# Editing a minibinder against a gp53-like domain

The target is a gp53-like domain-containing protein from Achromobacter insuavis.

Target sequence: MQSVVAGVAAVPATTLVSGISRRATTPEAQGLTSSDTTLSPASLRAAFQGTNYSATFNGFQILPSGIIEQWGVVALVTLPANSTSDAVVTFPMAFTANALSIAISVETPAPTQVSCSVMTDTLTTTGVTLRRGNSSTSTPWNVVVRYRVIGR

Starting binder: MSKDDVYYAINEEAEKLVQKGEDYYEAFSKAFKKYKKLAPELSEKEFKEILIKLAKMFKEFGFYEVYEKLMKLL

The two are predicted to dock like this:
Amino acid sequence: MQSVVAGVAAVPATTLVSGISRRATTPEAQGLTSSDTTLSPASLRAAFQGTNYSATFNGFQILPSGIIEQWGVVALVTLPANSTSDAVVTFPMAFTANALSIAISVETPAPTQVSCSVMTDTLTTTGVTLRRGNSSTSTPWNVVVRYRVIGR
Amino acid sequence: MSKDDVYYAINEEAEKLVQKGEDYYEAFSKAFKKYKKLAPELSEKEFKEILIKLAKMFKEFGFYEVYEKLMKLL
């Protein structure tokens, strides 16, 4: 694209040649495919928003690299004494290639007696199975498990 | 069924509903109402105690909106 200002012709900027460039629109920023527009601070923020994120208790963020970070809260429950219970988690969105890594936290009044682990062979592009346990012989304990999973 | 048995049964039923995609309030209110019908041997006072215990579990972990909605069922 070329424009004229006071008898001076402007040439488009490229990776090789200095020139003019227009600002990216919000859809262009979110799509991350334009090679001939520039980002403003507002459009940079927009690239991380829209369909690229959901900032809720069970949410996700798609990064420009294609990495997806997801998080959630696994069912808040009371675990009976001397029991185990499996929670089947479905991620807010499916990874298209791989779930790469998961971290969990166990929130409970009794951290030495309440546990949670990822069951082998259950971390997939769509979910994971978590086994919670309460090793107390007499006391039921409340628990919430939170997770953060990354993948692509 | 004892009061505790009903409390745990409500917990278990509600968890299955949440795993199927229901939100916390809908799941726990449905499970509570189900067991109110299935355990007629418990008094109204005992069911109120169960409901308060369920709601306080949500408050303990910062789920205040769910806590408030469940308390409205009293």

All structures and all shifts in binding described here come from computation, and none has been checked by experiment.

## Around target Ala75 and Leu76

Binder Gln19, in helix 1, has no assignable contacts because the starting design cannot be placed reliably on the target. What happens on editing Gln19 to Asn?

Prediction: The variant scores far above the start and becomes the baseline. Asn19 lightly touches target Val73, Val74 and Ala75. The shorter amide may fit better beside this strand, though such slight contacts hardly explain the gain.

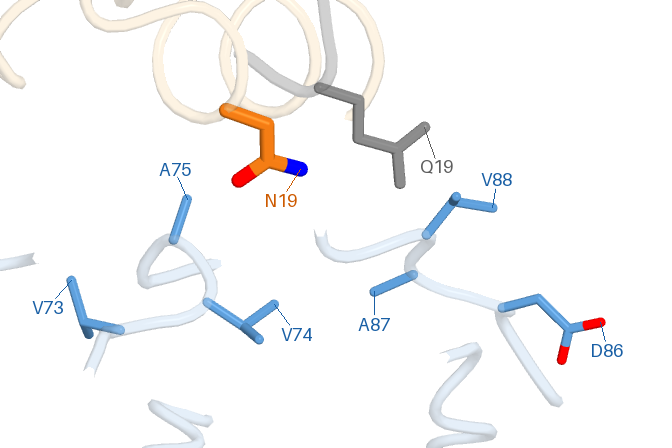
Gln19 to Asn beside target Val73, Val74, Ala75 and Val88, with the old side chain gray, the new one orange and target residues blue. These views use one predicted model apiece and draw its polar contacts as dashes; some don't hold up in repeat predictions, and the text doesn't count them.

Binder Phe28, in helix 2, grazes target Leu76. What is the effect of Phe28 to Val?

Prediction: Predicted binding is weaker, so Phe28 stays. Val28 has no steady contact with the target. So little contact is lost that the cause may lie in the binder's own packing.

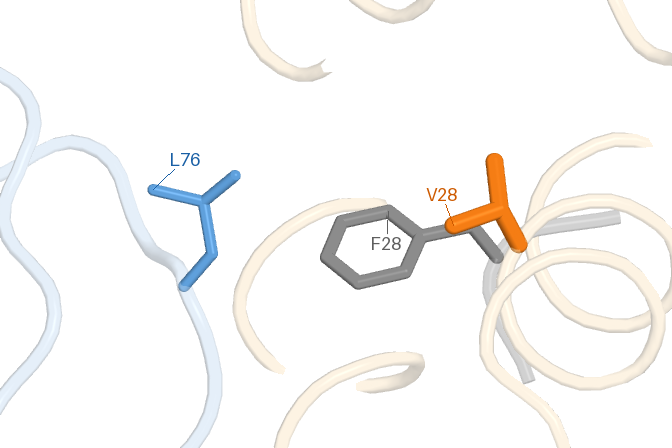
Phe28 to Val, with target Leu76.

Binder Phe61, in helix 3, rests against target Leu76, Glu107, Thr108, Pro109, Asn142 and Val144. How does Phe61 to Leu fare together with Phe28 to Val?

Prediction: The pair scores below the baseline and is dropped. The binder docks differently: Val28 brushes target Phe57, while Leu61 lies against target Asn58 and makes a backbone-to-backbone hydrogen bond with target Ala75. Leucine may be too small to hold the ring's site, but Val28 is already disfavored alone.

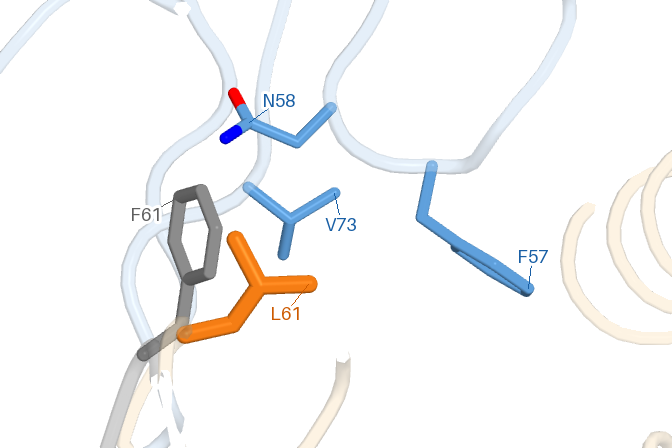
Phe61 to Leu near target Phe57, Asn58 and Val73, with the old binder laid onto the new pose.

## Target Asn142 and the Pro80 loop

Binder Glu60, in helix 3, hydrogen-bonds to target Asn142. Does Glu60 to Gln make a difference?

Prediction: The variant scores about level with the baseline, which keeps Glu60. Gln60 makes the same bond, as an amide can accept a hydrogen bond much as a carboxylate does.

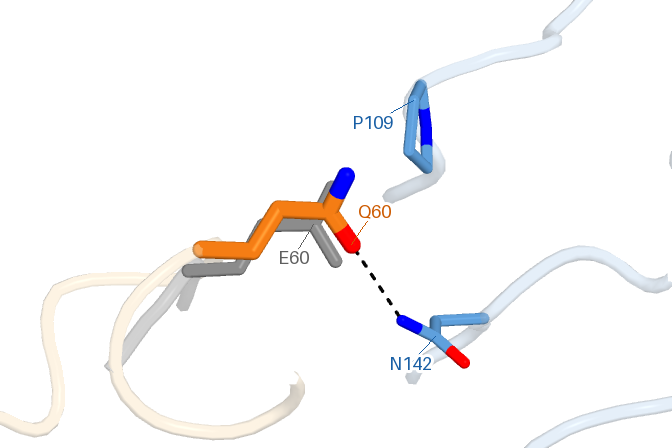
Glu60 to Gln, with target Pro109 and Asn142.

Binder Tyr8, in helix 1, lies against target Thr78 and Pro80. What follows from Tyr8 to Leu?

Prediction: The edit is predicted to impair binding greatly, leaving no reliable pose, and Tyr8 stays. Aromatic rings stack well on proline, and branched leucine probably cannot supply that flat face.

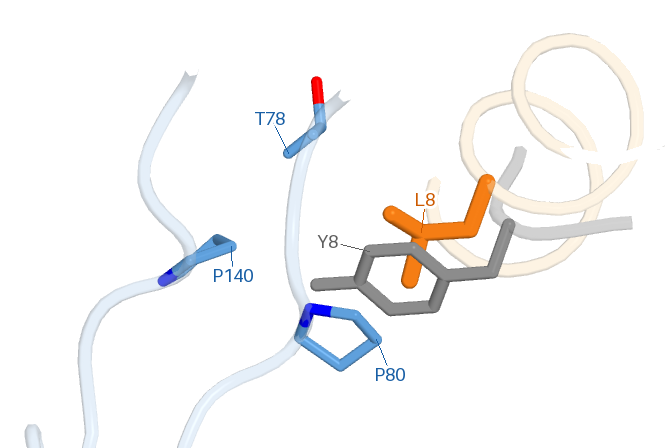
Tyr8 to Leu, with target Thr78, Pro80 and Pro140.

## The backbone and side chain of target Leu76

Binder Tyr24, in helix 2, contacts target Ala75 and Leu76 and hydrogen-bonds to the Leu76 backbone. What if Tyr24 to Leu accompanies Glu60 to Gln, at the contact with target Asn142?

Prediction: The calculation strongly disfavors the pair, which docks uncertainly and is discarded. Gln60 alone is neutral on this baseline, so suspicion falls on Leu24, whose side chain cannot hydrogen-bond.

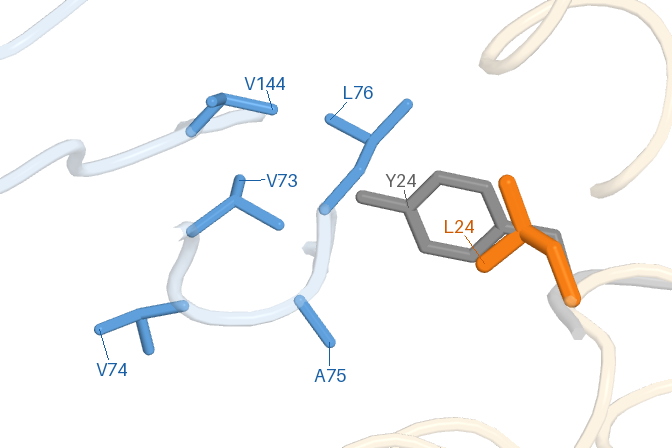
Tyr24 to Leu near target Ala75 and Leu76, with the variant laid onto the earlier design's pose.

Binder Met57, in helix 3, nestles against target Leu76, Val77 and Asn142. What does Met57 to Gln do when combined with Tyr24 to Leu?

Prediction: This variant falls far below the baseline, with no dependable pose, and neither edit is kept. Gln57 would put a polar group on a largely nonpolar patch, but its effect cannot be separated from that of Leu24.

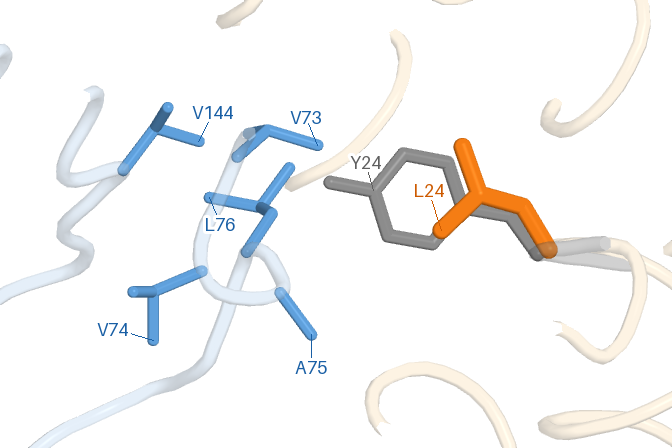
Tyr24 to Leu near target Val74, Ala75 and Leu76, with the variant laid onto the earlier design's pose.

Binder Phe61 spans the surface from target Leu76 to Pro109 and Val144. How does Phe61 to Val score?

Prediction: It scores far lower and has no settled position, so Phe61 remains. Valine is hydrophobic but probably too short to bridge these separate stretches of the target.

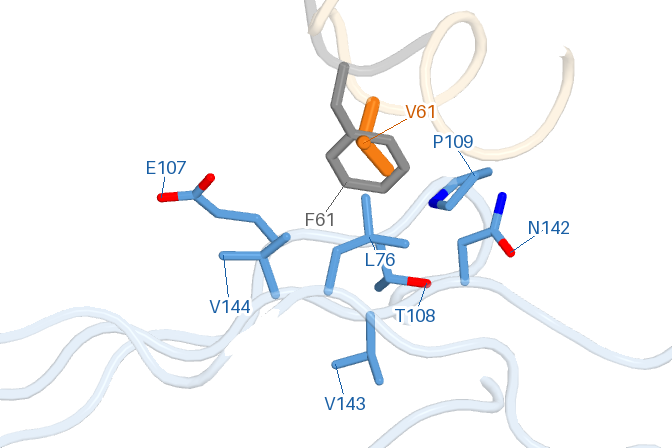
Phe61 to Val among target Leu76, Glu107, Pro109, Asn142 and Val144.

Binder Phe58, in helix 3, leans on target Leu76 alone. What comes of Phe58 to Met?

Prediction: Predicted binding is much weaker and the pose becomes uncertain, so the edit is dropped. The rigid ring may both cover target Leu76 and brace the binder's helices in a way that flexible methionine cannot.

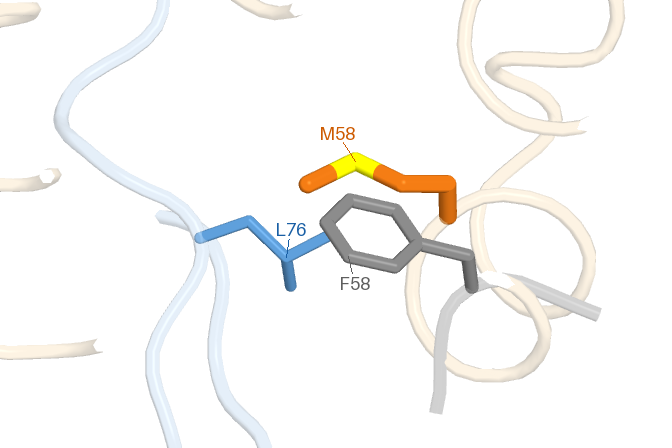
Phe58 to Met, with target Leu76.

Binder Tyr24 meets target Ala75 and Leu76 through both packing and a hydrogen bond. What about Tyr24 to Gln?

Prediction: The calculation favors this variant, and it becomes the baseline. Gln24 gives up the packing but keeps the bond to the target Leu76 backbone. Binder Asn19 gains a backbone-to-backbone hydrogen bond with target Thr90, while binder Glu15 loses contact with target Ala75. A slimmer polar side chain may let the binder settle better along the strand.

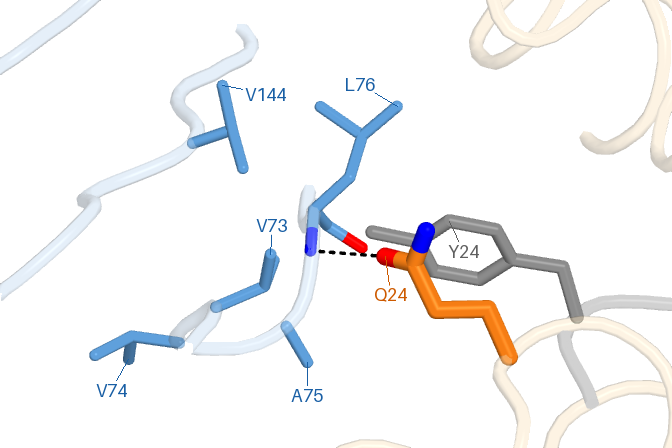
Tyr24 to Gln, with target Val73, Val74, Ala75, Leu76 and Val144.

## Along target Val77 and Thr78

Binder Asn11, in helix 1, touches target Val77 and hydrogen-bonds to the backbone of target Thr78. Binder Lys56, in helix 3, has no steady target contact. What do Asn11 to Gln and Lys56 to Glu do together?

Prediction: The pair is predicted to improve binding, and both edits enter the baseline. Gln11 keeps the old contacts and adds a hydrogen bond to the target Thr78 side chain, while Glu56 still makes no lasting contact. Glutamine's extra reach is a plausible cause, but the charge reversal could also contribute.

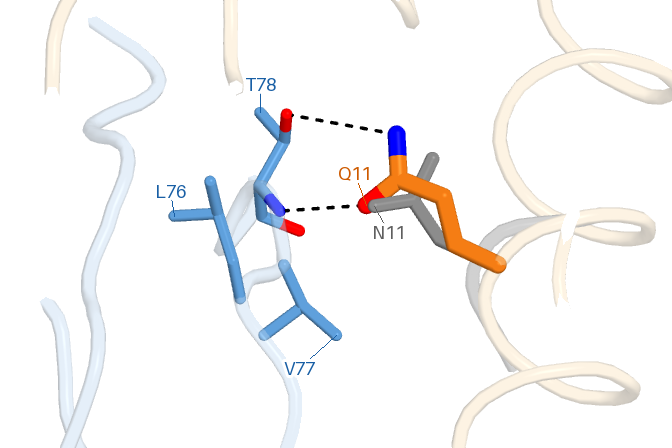
Asn11 to Gln, with target Leu76, Val77 and Thr78.

Binder Gln11 now bonds to target Thr78, and binder Gln24 to the target Leu76 backbone. What happens with Gln11 to Asn and Gln24 to Tyr, leaving Glu56 in place?

Prediction: The variant scores far below the baseline, so both glutamines stay. Tyr24 regains its packing, but Asn11 lacks the bond to the target Thr78 side chain, and binder Asn19 loses its bonds to the backbone of target Ala75 and Thr90. Glu56 apparently cannot sustain the gains without the glutamines.

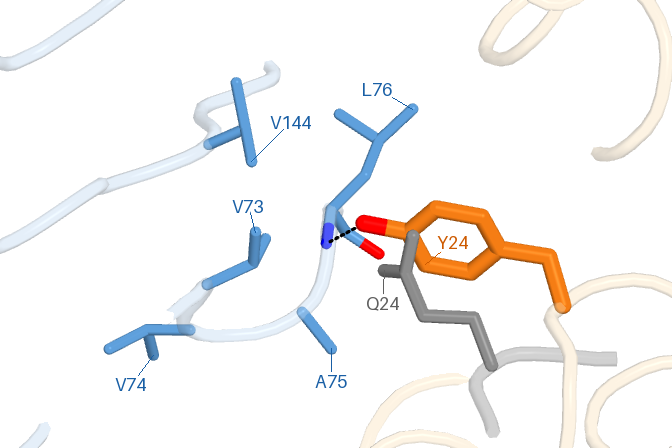
Gln24 to Tyr, with target Val74, Ala75 and Leu76.

Binder Glu15, in helix 1, sits against target Val77 and forms a salt bridge with target Arg132. What is expected of Glu15 to Arg?

Prediction: Binding is predicted to be much weaker, with no trustworthy pose, and Glu15 is retained. The edit probably replaces attraction with repulsion between two arginines.

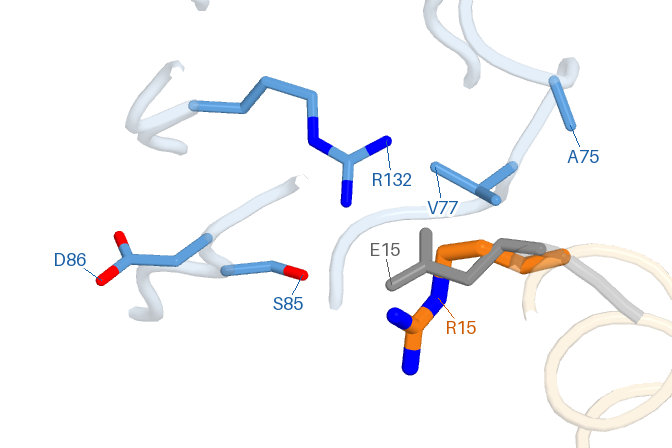
Glu15 to Arg, with target Ala75, Val77, Asp86 and Arg132.

## From target Leu76 to Asn142

Binder Phe58 touches target Leu76, and binder Phe61 covers its broad site, now including target Val143. How do Phe58 to Val and Phe61 to Ala fare together?

Prediction: They are heavily disfavored by the calculation and are not kept. No reliable pose emerges. Removing both rings probably strips away much of the hydrophobic interface, though the cost cannot be divided between them.

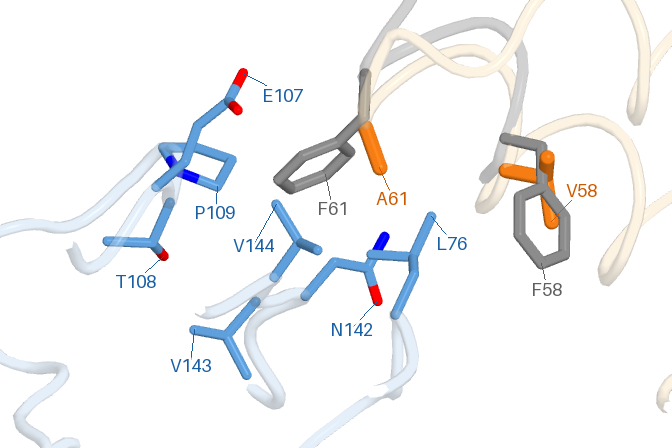
Phe61 to Ala and Phe58 to Val near target Leu76, Pro109 and Val144, with the variant laid onto the earlier design's pose.

Binder Phe28 now skims target Ala75 and Leu76. What does Phe28 to Ile do?

Prediction: Predicted binding is essentially unchanged, and the baseline stands. Ile28 has no steady target contact, and binder Gln24 loses its bond to target Leu76, so neither interaction seems indispensable. Isoleucine may fill space within the binder better than valine, although the two are tested on different baselines.

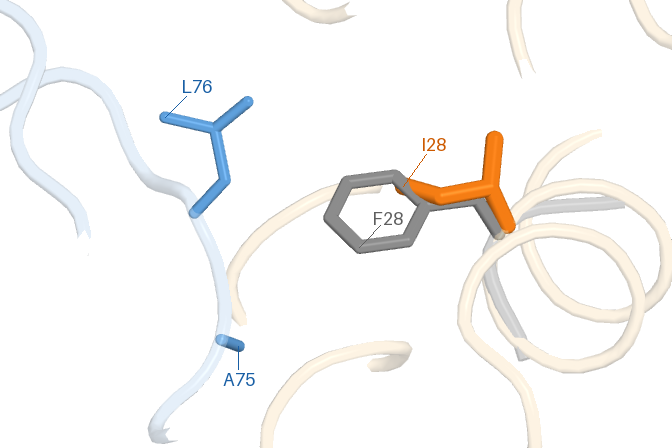
Phe28 to Ile, with target Ala75 and Leu76.

Binder Phe58 and Glu60 contact target Leu76 and Asn142, respectively. What results from Phe58 to Val with Glu60 to Asp?

Prediction: The pair scores far below the baseline, cannot be placed reliably and is set aside. Aspartate may be too short to reach target Asn142, but the missing ring could also account for the drop.

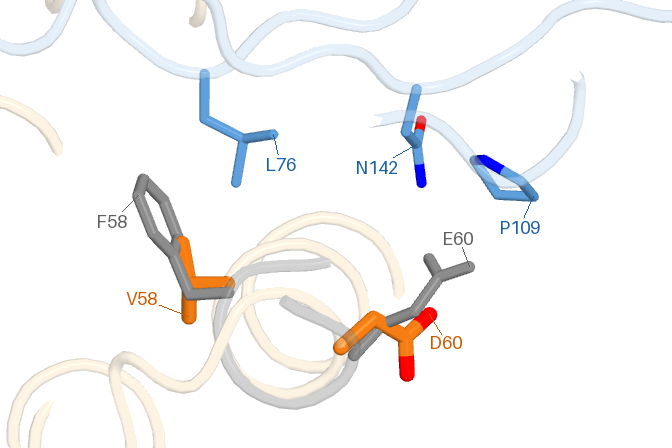
Phe58 to Val and Glu60 to Asp, with target Leu76, Pro109 and Asn142.

Binder Glu60 still hydrogen-bonds to target Asn142. How does Glu60 to Gln fare on the present baseline?

Prediction: This time it is predicted to impair binding severely, so Glu60 stays. Gln60 keeps the hydrogen bond, and the contacts do not explain the loss. An edit that is neutral on one baseline need not be neutral on another.

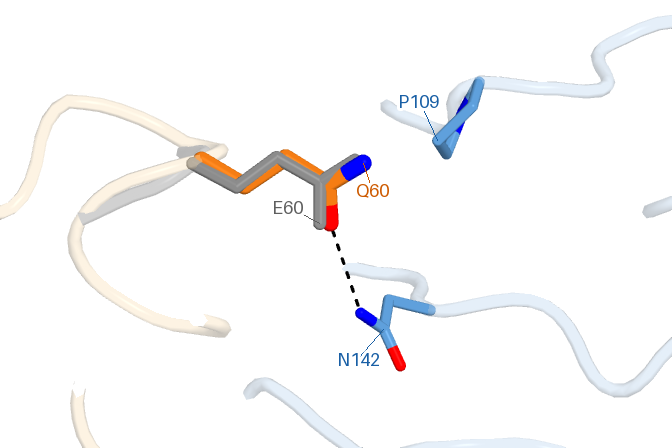
Glu60 to Gln beside target Pro109 and Asn142.

Binder Phe58 rests on target Leu76. What does Phe58 to Val do by itself?

Prediction: Predicted binding is far weaker, and Phe58 is kept. Val58 still touches target Leu76, but neighboring contacts shift. Binder Phe61 loses target Pro109, binder Glu15 moves from target Val77 to Ala75, and binder Asn19 trades its bond to the target Ala75 backbone for one to that of Val88. As with methionine, losing the ring seems to disturb how the whole binder sits.

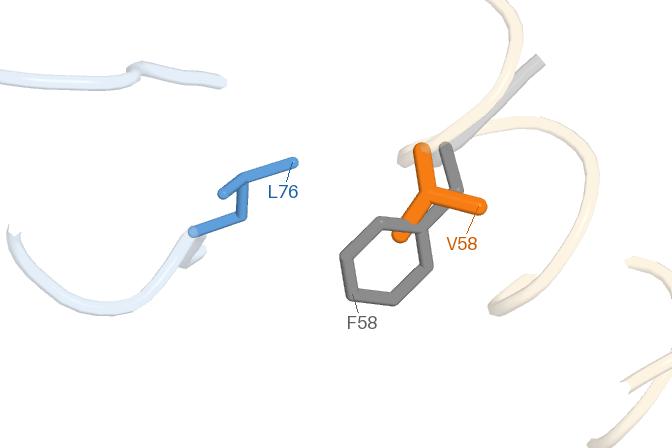
Phe58 to Val against target Leu76.

## What this target wants

The best design carries Asn11 to Gln, Gln19 to Asn, Tyr24 to Gln and Lys56 to Glu. It scores far above the start, and its interface is predicted with confidence.

Final binder: MSKDDVYYAIQEEAEKLVNKGEDQYEAFSKAFKKYKKLAPELSEKEFKEILIKLAEMFKEFGFYEVYEKLMKLL

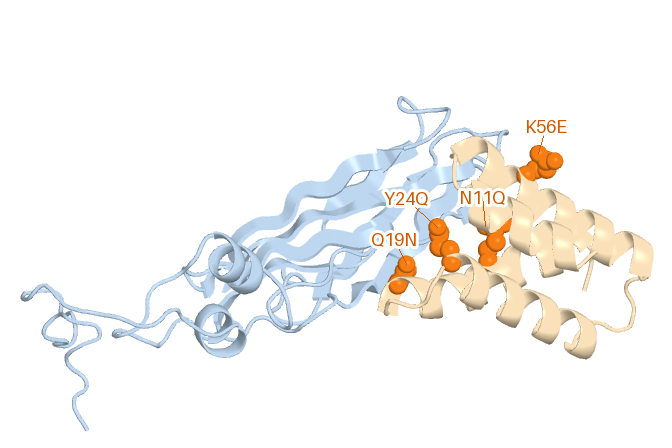
The final complex, with the target pale blue, the binder pale orange and side chains that differ from the start as orange spheres.

The predictions favor hydrophobic cover for target Leu76, supplied by binder Met57, Phe58, Phe61 and Phe63. Aromatic rings are preferred at binder positions 58 and 61, the latter reaching target Pro109 and Val144, and at position 8, against target Pro80. Binder Tyr7 on target Thr78, Val18 on target Ala75 and Phe63 also take part but are never varied.

Around that patch, the calculation favors amides of suitable length: binder Gln11 at target Thr78, Asn19 at the target Ala75 backbone and Gln24 at the target Leu76 backbone. It prefers glutamate at binder position 15, opposite target Arg132, and at position 60, beside target Asn142. Binder Glu56 has no demonstrated role of its own.

The predictions argue against replacing the rings at binder positions 8, 58 and 61 with aliphatic side chains, and against a positive charge facing target Arg132. Valine at binder position 28, glutamine at 60 in the best design and, less conclusively, leucine at 24 are also best avoided.